Interviewer: What surface of the target does the binder cover?

Designer: A patch of strands bearing hydrophobic and aromatic side chains, bordered by helices and loops that carry charged ones. The target is a ParE-like toxin domain protein of a type II toxin-antitoxin system from Bacillales, and the binder is a nanobody. All the structures and binding outcomes here are computed, not measured.

Interviewer: The target sequence, possibly one domain of the protein, is: MDLTFSLTKKMEKLIKKLEKRQRKLVDEYENKKEIILKNPGIGKTLKGDLSEYRVYDWTIQGTGIRLAYVYYMEDNHIVFVYFGTRENFYQELGRYVN

The starting nanobody is: QVQLQESGGGLVQAGGSLRLSCAASGSIIDLNTMGWYRQAPGKEREQVAGIRPSGSTYYADSVKGRFTISRDNDTVYLQMNSLKPEDTAVYYCAAVLRGSGWFSKPPSYWGQGTQVTVSS

The two are predicted to dock like this:
């Protein structure tokens, strides 16, 4: 089964908002998305209410960035849901998945 | 937390059509399997159709070829064509939350239900 992906509507809006002012962040997201698409299991699972979500971490110029996604193994499908800085990441993720 | 609201039910003659809608809040449709279930009087609730985040769909044998599930931003639809008296039931929108074998897991959230009555 071929791998497919989609973004939540909130994630699409986030990317569009960033495209004009923060192109470097969007490029980082695109690069890391490709890494995840080649290895869907690479992100670490979260604990608690968000245990379905995987997070891939990296650093840009000393700032930690995290990309959250869900991998649906039965359909070989990934949904990207949020990315942002480490500060308040879990609170923001909660807003993006509810 | 999660609110599902059905609409579009009613009385229709056999052979007719109805379109059910299910409004859902937040990102629920993007992240979860959404489904339609129905319950006729004196019978157990049964799955009618489902749609996954990937877009793949499921239909019960009794409705294949007649019913179509679809979705857009914040709404899941069930187009019901060629309706039969046997389709008379309360129809429920439901969400199966991610996180643990959701194919074998019952839905975590249910709507209030909408009545569909198909007369001869």
């Amino acid at each position: 089964m071929d791998l497919t992906f989609s973004l939540t509507k909130k994630m699409e809006k986030l990317i569009k908002k960033l495209e004009k002012r923060q192109r470097k962040l969007v490029d980082e997201y695109e690069n890391k998305k490709e890494i995840i698409l080649k290895n869907p299991g690479i992100g670490k699972t979260l604990k608690g209410d968000l245990s379905e979500y995987r997070v891939y971490d990296w650093t840009i110029q000393g700032t930690g960035i995290r990309l959250a996604y869900v991998y649906y193994m039965e359909d070989n499908h990934i949904v990207f849901v949020y990315f942002g800085t480490r500060e308040n990441f879990y609170q923001e993720l909660g807003r993006y998945v509810n | 937390q999660v609110q599902l609201q059905e609409s579009g039910g009613g009385l229709v003659q056999a052979g007719g059509s109805l379109r059910l809608s299910c409004a859902a809040s937040g990102s629920i449709i993007d992240l979860n399997t959404m489904g339609w279930y129905r319950q006729a009087p004196g019978k157990e609730r049964e799955q009618v159709a489902g749609i996954r985040p990937s877009g793949s769909t499921y239909y019960a044998d009794s409705v294949k070829g007649r019913f179509t599930i679809s979705r857009d931003n914040d709404t899941v639809y069930l187009q019901m064509n060629s309706l039969k008296p046997e389709d008379t039931a309360v129809y429920y929108c439901a969400a199966v939350l991610r996180g643990s074998g959701w194919f074998s897991k019952p839905p975590s959230y249910w709507g209030q239900g909408t009545q569909v009555t198909v007369s001869s």

Numbering runs sequentially along each chain, not by an antibody scheme. Every edit is to the binder and is compared with the current lead, initially this design.

The first step is D30P in CDR1, where Asp30 rests against target Thr8 and hydrogen-bonds to the backbone of Lys9. Does it tighten or loosen the modelled complex?

Designer: It loosens it. Proline still meets Thr8, but cannot make that hydrogen bond, which probably outweighs a new salt bridge from binder Asp74 to target Lys9.

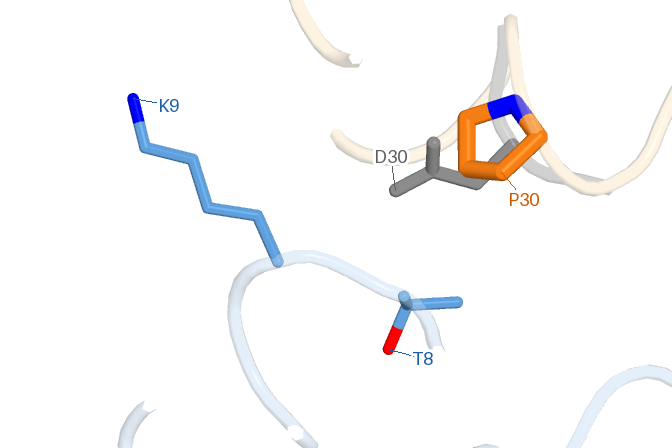
D30P beside target Thr8 and Lys9, with the old side chain gray, the new one orange and target residues blue. Dashes in these pictures mark polar contacts in a single prediction; a bond that most other predictions lack is treated as absent in the text.

Interviewer: Gly26, also in CDR1, only grazes target Asn98. Can I order G26L without worrying about losing binding?

Designer: No, binding is predicted to drop. Leucine reaches target Lys9, so the contacts don't explain the loss. The loop may need glycine's flexibility.

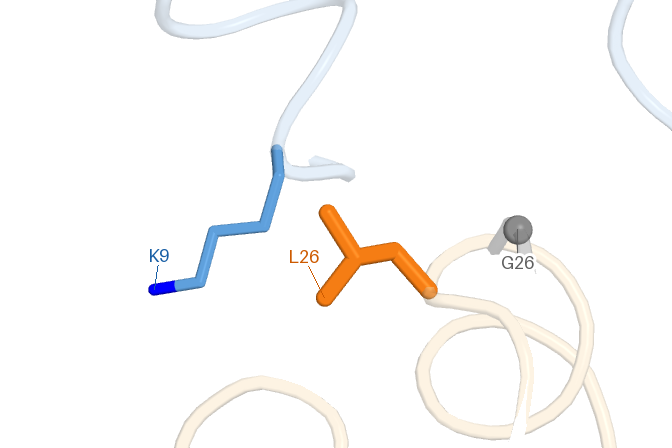
G26L near target Lys9, with the old binder overlaid on the new pose.

Interviewer: Next come G26A and L31E together. Besides that glycine, they replace CDR1's Leu31, which nestles against target Thr8, Val79, Val81 and Val97 and makes a backbone hydrogen bond to Tyr72. What happens to affinity?

Designer: Predicted affinity falls sharply, and the binder has no reliable placement. Burying a charge among valines is a plausible cause, though the edits aren't separated.

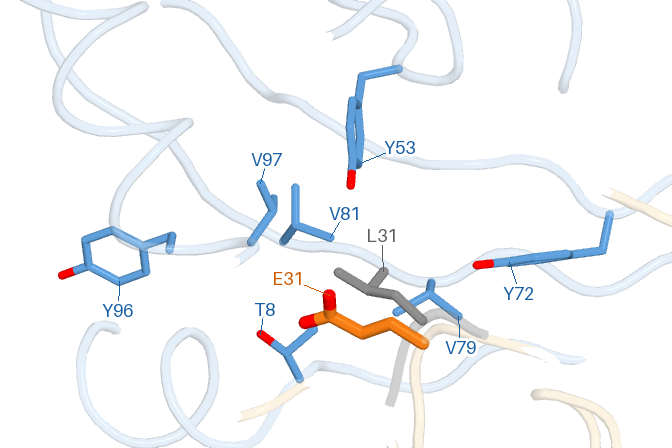
L31E overlaid on the earlier pose, among target Tyr72, Val79, Val81 and Val97.

Interviewer: CDR1's Ser27 touches target Val97 and hydrogen-bonds to the backbones of Tyr96 and Asn98. Would S27P be preferred over the current lead?

Designer: No, the lead is predicted to bind better. Proline merely leans on Tyr96. Having neither a hydroxyl nor a backbone NH, it seems unable to secure the target's tail.

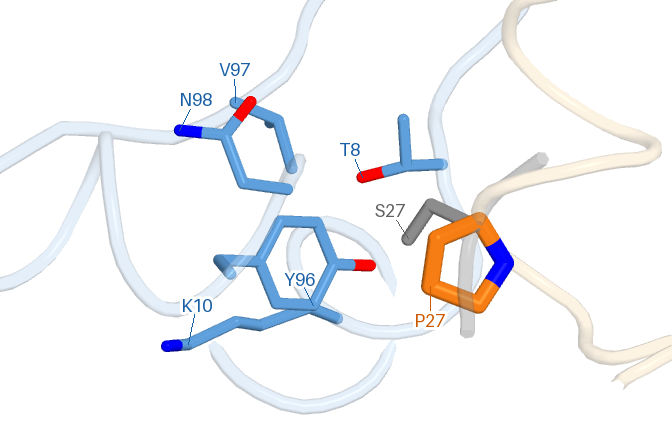
S27P beside target Tyr96, Val97 and Asn98.

Interviewer: In CDR3, Arg98 lies against target Glu52 and Val70. Does R98F make the binder less sticky?

Designer: No, it is about equally sticky in the model. The ring keeps both contacts and adds target Tyr53, suggesting arginine's charge contributes little. The lead stays.

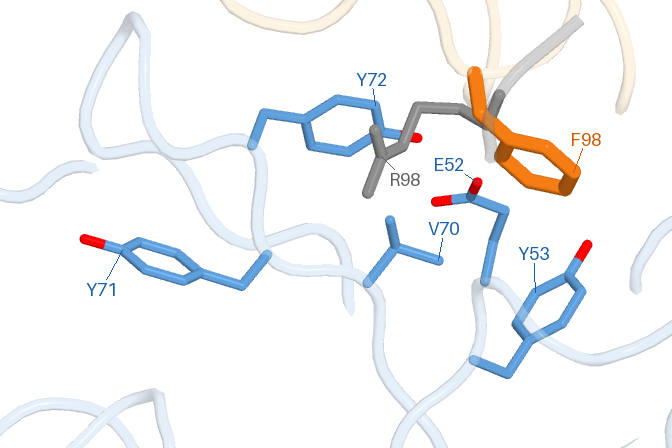
R98F near target Glu52, Tyr53 and Val70.

Interviewer: L31M changes the leucine among the target's valines, and F103L a CDR3 residue with no stable target contact. Together, do they tighten or loosen the complex?

Designer: They loosen the modelled complex. Met31 gains target Tyr53 but loses Val79, while Leu103 reaches target Glu74. Flexible methionine may fit less snugly, but either edit could be responsible.

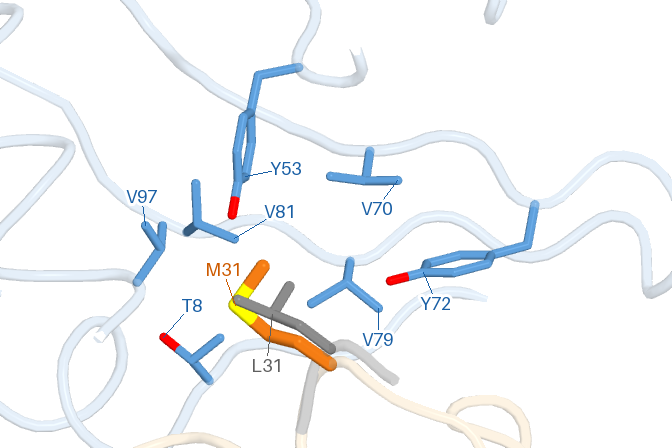
L31M among target Tyr53, Val79, Val81 and Val97.

Interviewer: CDR2's Pro53 sits against target Tyr72, and Arg98 against target Glu52 and Val70. Is P53W with R98Y safe to order?

Designer: No, expected binding drops steeply, and no trustworthy pose emerges. Since phenylalanine is tolerated at 98, I suspect the bulky tryptophan, without being able to isolate it.

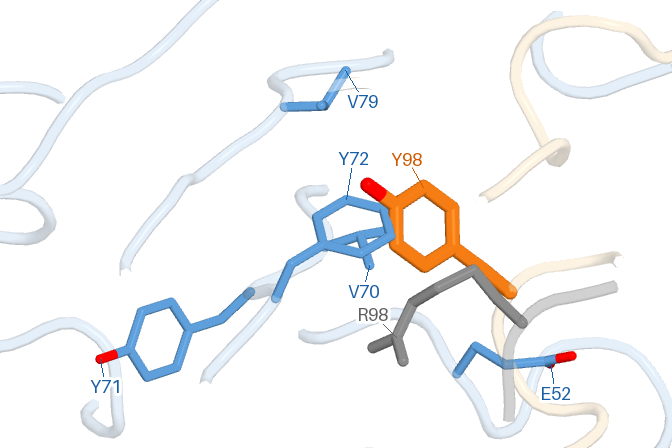
R98Y overlaid on the earlier pose, near target Glu52, Val70 and Tyr72.

Interviewer: Ser54 in CDR2 hydrogen-bonds to target Asp75 and fits against it and His77. What does S54L do to affinity?

Designer: It greatly reduces predicted affinity, leaving the pose uncertain. Leucine removes the hydroxyl and adds greasy bulk beside a carboxylate, and both probably hurt.

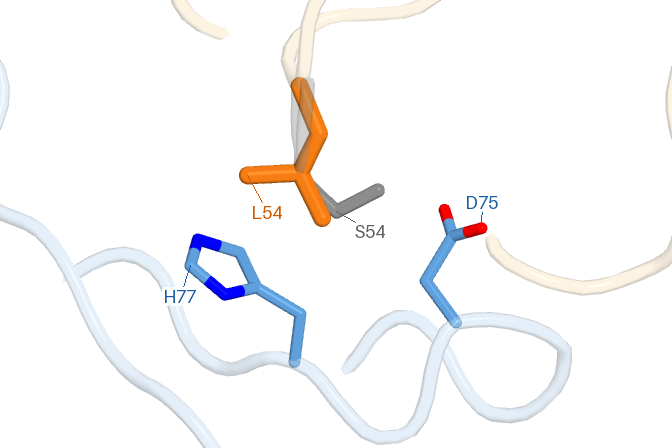
S54L beside target Asp75 and His77.

Interviewer: Back to Phe103, with no steady hold on the target. Would F103W be preferred?

Designer: No, neither version is predicted to bind better. Tryptophan finds no lasting contact either, so the lead stays.

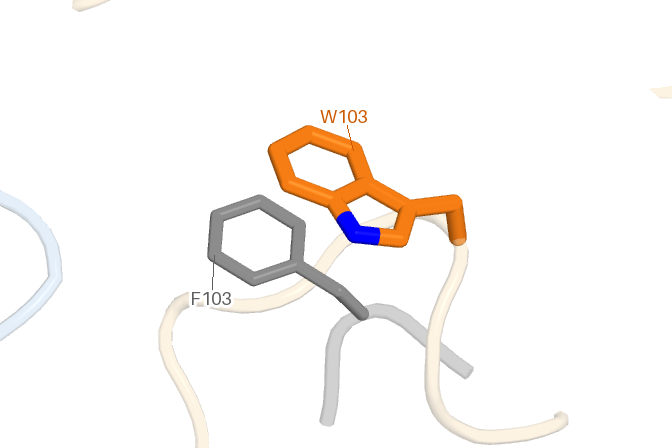
F103W with the old binder overlaid on the new pose and no target residue close enough to draw.

Interviewer: The next step pairs S56R with G99A. CDR2's Ser56 hydrogen-bonds to target Asp75, and CDR3's Gly99 just brushes target Glu52. Does the binder become less sticky?

Designer: No, it is predicted to become stickier, and both edits enter the current lead. Arg56 forms a salt bridge with Asp75, Ala99 settles against target Glu52 and Val70, and binder Trp102 gains a hydrogen bond to target Glu74. Charge pairing or closer packing could each help.

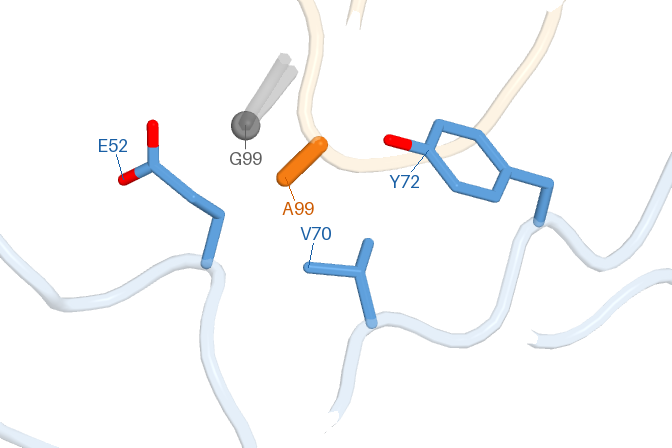
G99A near target Glu52, Val70 and Tyr72.

Interviewer: On that lead, Ser54 still hydrogen-bonds to target Asp75. Does S54N tighten or loosen the complex?

Designer: It loosens the predicted complex. Asparagine touches target Asp75 and His77 but misses the hydrogen bond, and binder Trp102 lets go of target Glu74. New polar contacts elsewhere don't compensate. Polarity alone seems insufficient without serine's short reach.

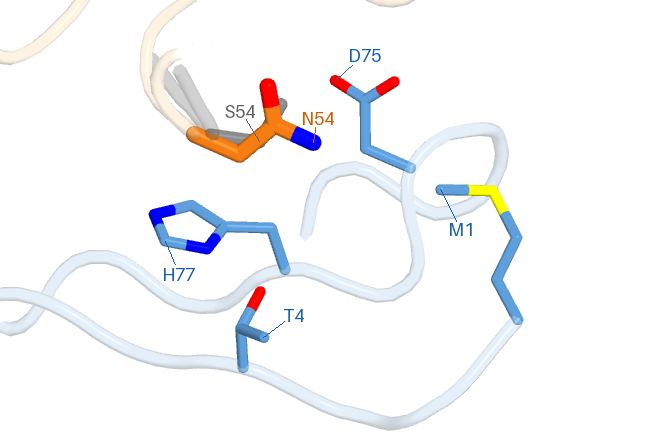
S54N beside target Asp75 and His77.

Interviewer: Can I safely order S27N with S54D? Those serines hydrogen-bond to the target's Tyr96 backbone and Asp75, respectively.

Designer: No, the predicted loss is large. Asn27 keeps its bond and adds contacts with target Thr8, Lys10 and Val97. Asp54 loses its bond and puts a negative charge beside Asp75, making it the likelier culprit.

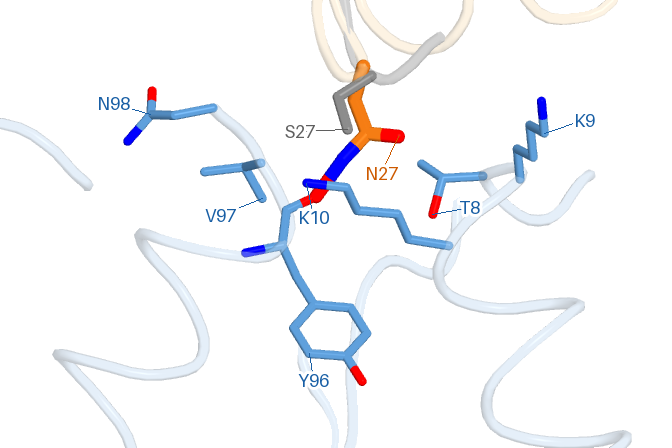
S27N among target Thr8, Lys10, Tyr96 and Val97.

Interviewer: Pro53 rests on target Tyr72. What does P53V do to affinity?

Designer: It lowers it in the model. Valine still touches Tyr72, but binder Leu31 loses target Val81 and binder Trp102 loses target Glu74, despite new bonds to target Lys9. Proline's rigidity may help position the binder.

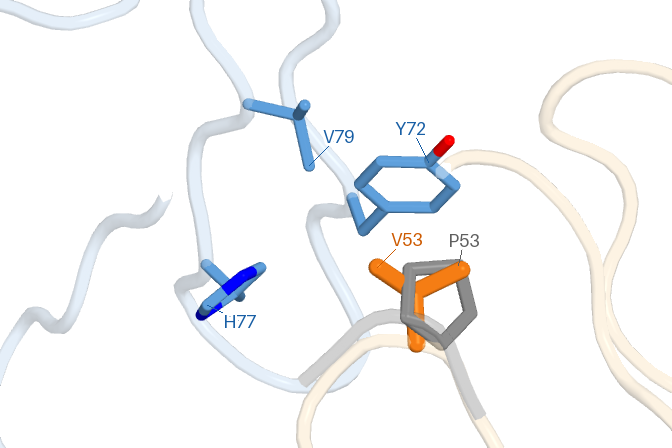
P53V near target Tyr72, His77 and Val79.

Interviewer: Would D30Y with S54A be preferred? Asp30 holds target Thr8 and the Lys9 backbone, and Ser54 bonds to target Asp75.

Designer: No, the lead is predicted to bind far better. Tyr30 only skims target Tyr72 and Val79, while Ala54 touches Asp75 and His77 without bonding. Hydrogen bonds vanish at both sites, so both edits may contribute.

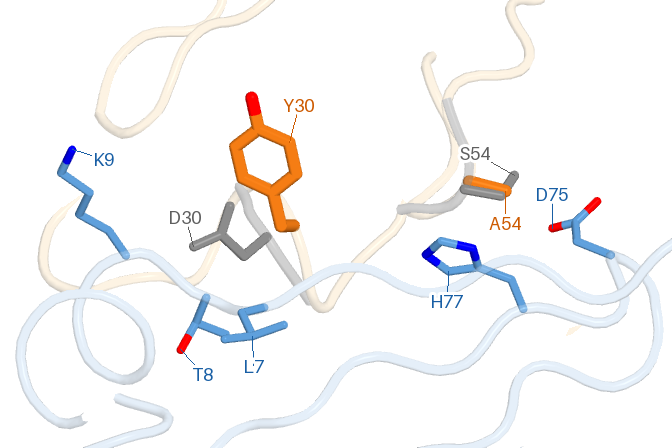
D30Y and S54A with target Thr8, Lys9, Asp75 and His77.

Interviewer: Arg56 has its salt bridge to target Asp75. Does R56F make the binder less sticky?

Designer: No, modelled stickiness is about the same. Phenylalanine lies against target Met1 and Asp75, so packing can apparently stand in for the salt bridge. The lead keeps arginine.

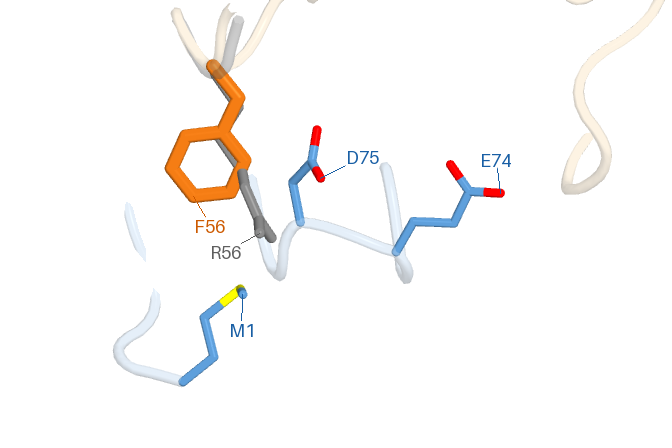
R56F near target Met1, Glu74 and Asp75.

Interviewer: In the current lead, Arg98 no longer has a stable target contact. Does R98S tighten or loosen the complex?

Designer: It tightens the modelled complex and joins the lead. Serine itself hardly reaches target Glu52 and Tyr72. Elsewhere some contacts lapse, but binder Ser27 gains target Thr8 and a backbone bond to Asn98, and binder Asp30 closes on target Lys9. Removing a long, idle side chain may let the binder seat better.

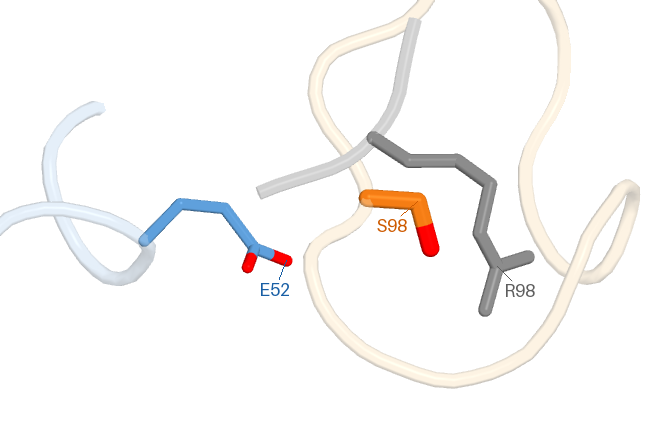
R98S near target Glu52.

Interviewer: Leu31 now contacts target Tyr53, Val70, Val79 and Val97, while CDR3's Leu97 contacts target Glu52, Tyr53 and Val70. Can I order L31F with L97P without losing binding?

Designer: No, expect a large drop. Phe31 keeps Val97 and its backbone bond to Tyr72 and picks up Thr8, but loses the rest. Pro97 only grazes Glu52. Together they seem to dismantle the hydrophobic centre.

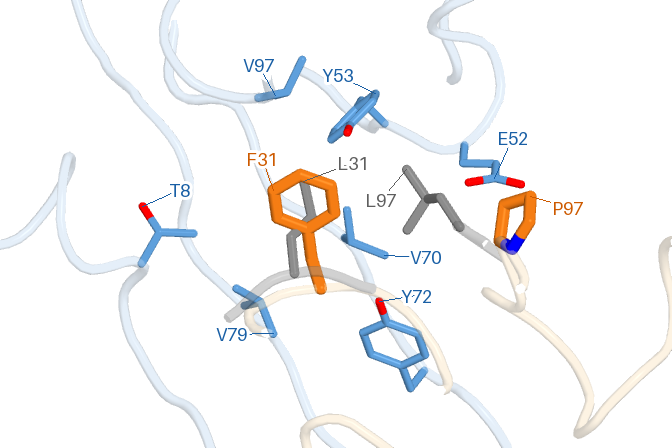
L31F and L97P among target Glu52, Tyr53, Val70, Val79 and Val97.

Interviewer: CDR1's Thr33 makes a backbone hydrogen bond to target Tyr72, and Ser98 scarcely touches target Glu52 and Tyr72. What does T33V with S98K do to affinity?

Designer: It sharply reduces predicted affinity. Val33 has no stable contact, and Lys98 meets Glu52 without a salt bridge. The Ser27 and Asp30 contacts that came with R98S disappear. The lost Tyr72 bond or the restored length at 98 could be to blame.

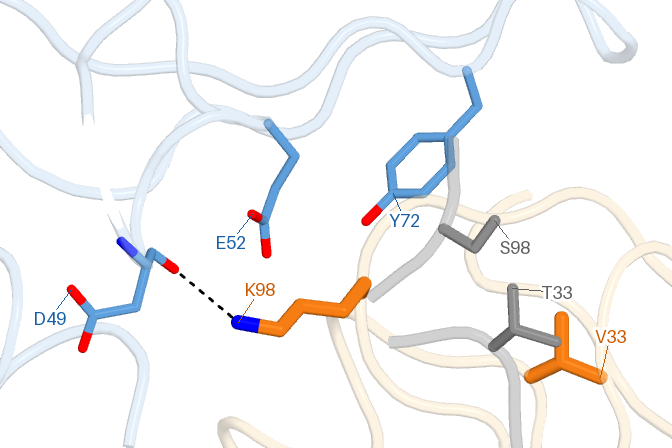
T33V and S98K near target Glu52 and Tyr72.

Interviewer: Which design is best overall?

Designer: The one carrying S56R, R98S and G99A. It is predicted to bind far better than the start, with a confidently modelled interface: QVQLQESGGGLVQAGGSLRLSCAASGSIIDLNTMGWYRQAPGKEREQVAGIRPSGRTYYADSVKGRFTISRDNDTVYLQMNSLKPEDTAVYYCAAVLSASGWFSKPPSYWGQGTQVTVSS

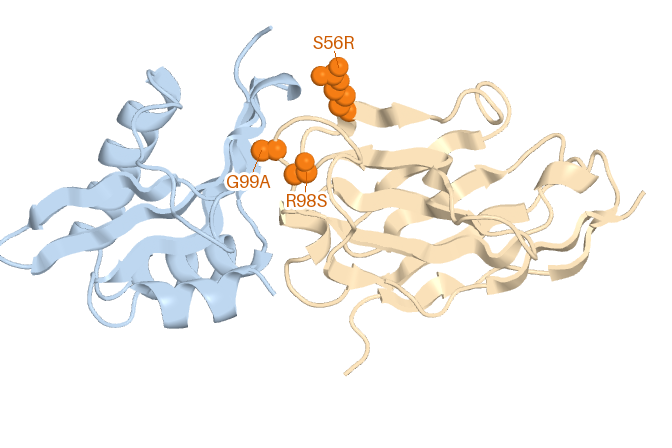
The whole final complex, target pale blue and binder pale orange, with side chains that differ from the start as orange spheres.

Interviewer: What does this target want from a binder?

Designer: The predictions favor leucines at binder positions 31 and 97 over the target's Tyr53 and nearby valines, with Pro53 and Thr33 against target Tyr72, though only the proline is changed on its own. At the acidic edge around target Asp75, they favor serine's small hydroxyl at 54, while 56 accepts arginine or phenylalanine. At the other edge, they favor Gly26, Ser27 bonding to the target's tail, and Asp30 engaging target Lys9. In CDR3 they favor small residues, serine at 98 and alanine at 99, although alanine's own share is unresolved.

They argue against proline at 27 or 30 and against replacing Ser54, especially with something bulky or acidic. On the weaker evidence of paired edits, they also discourage charge or a large ring at 31, and tryptophan at 53.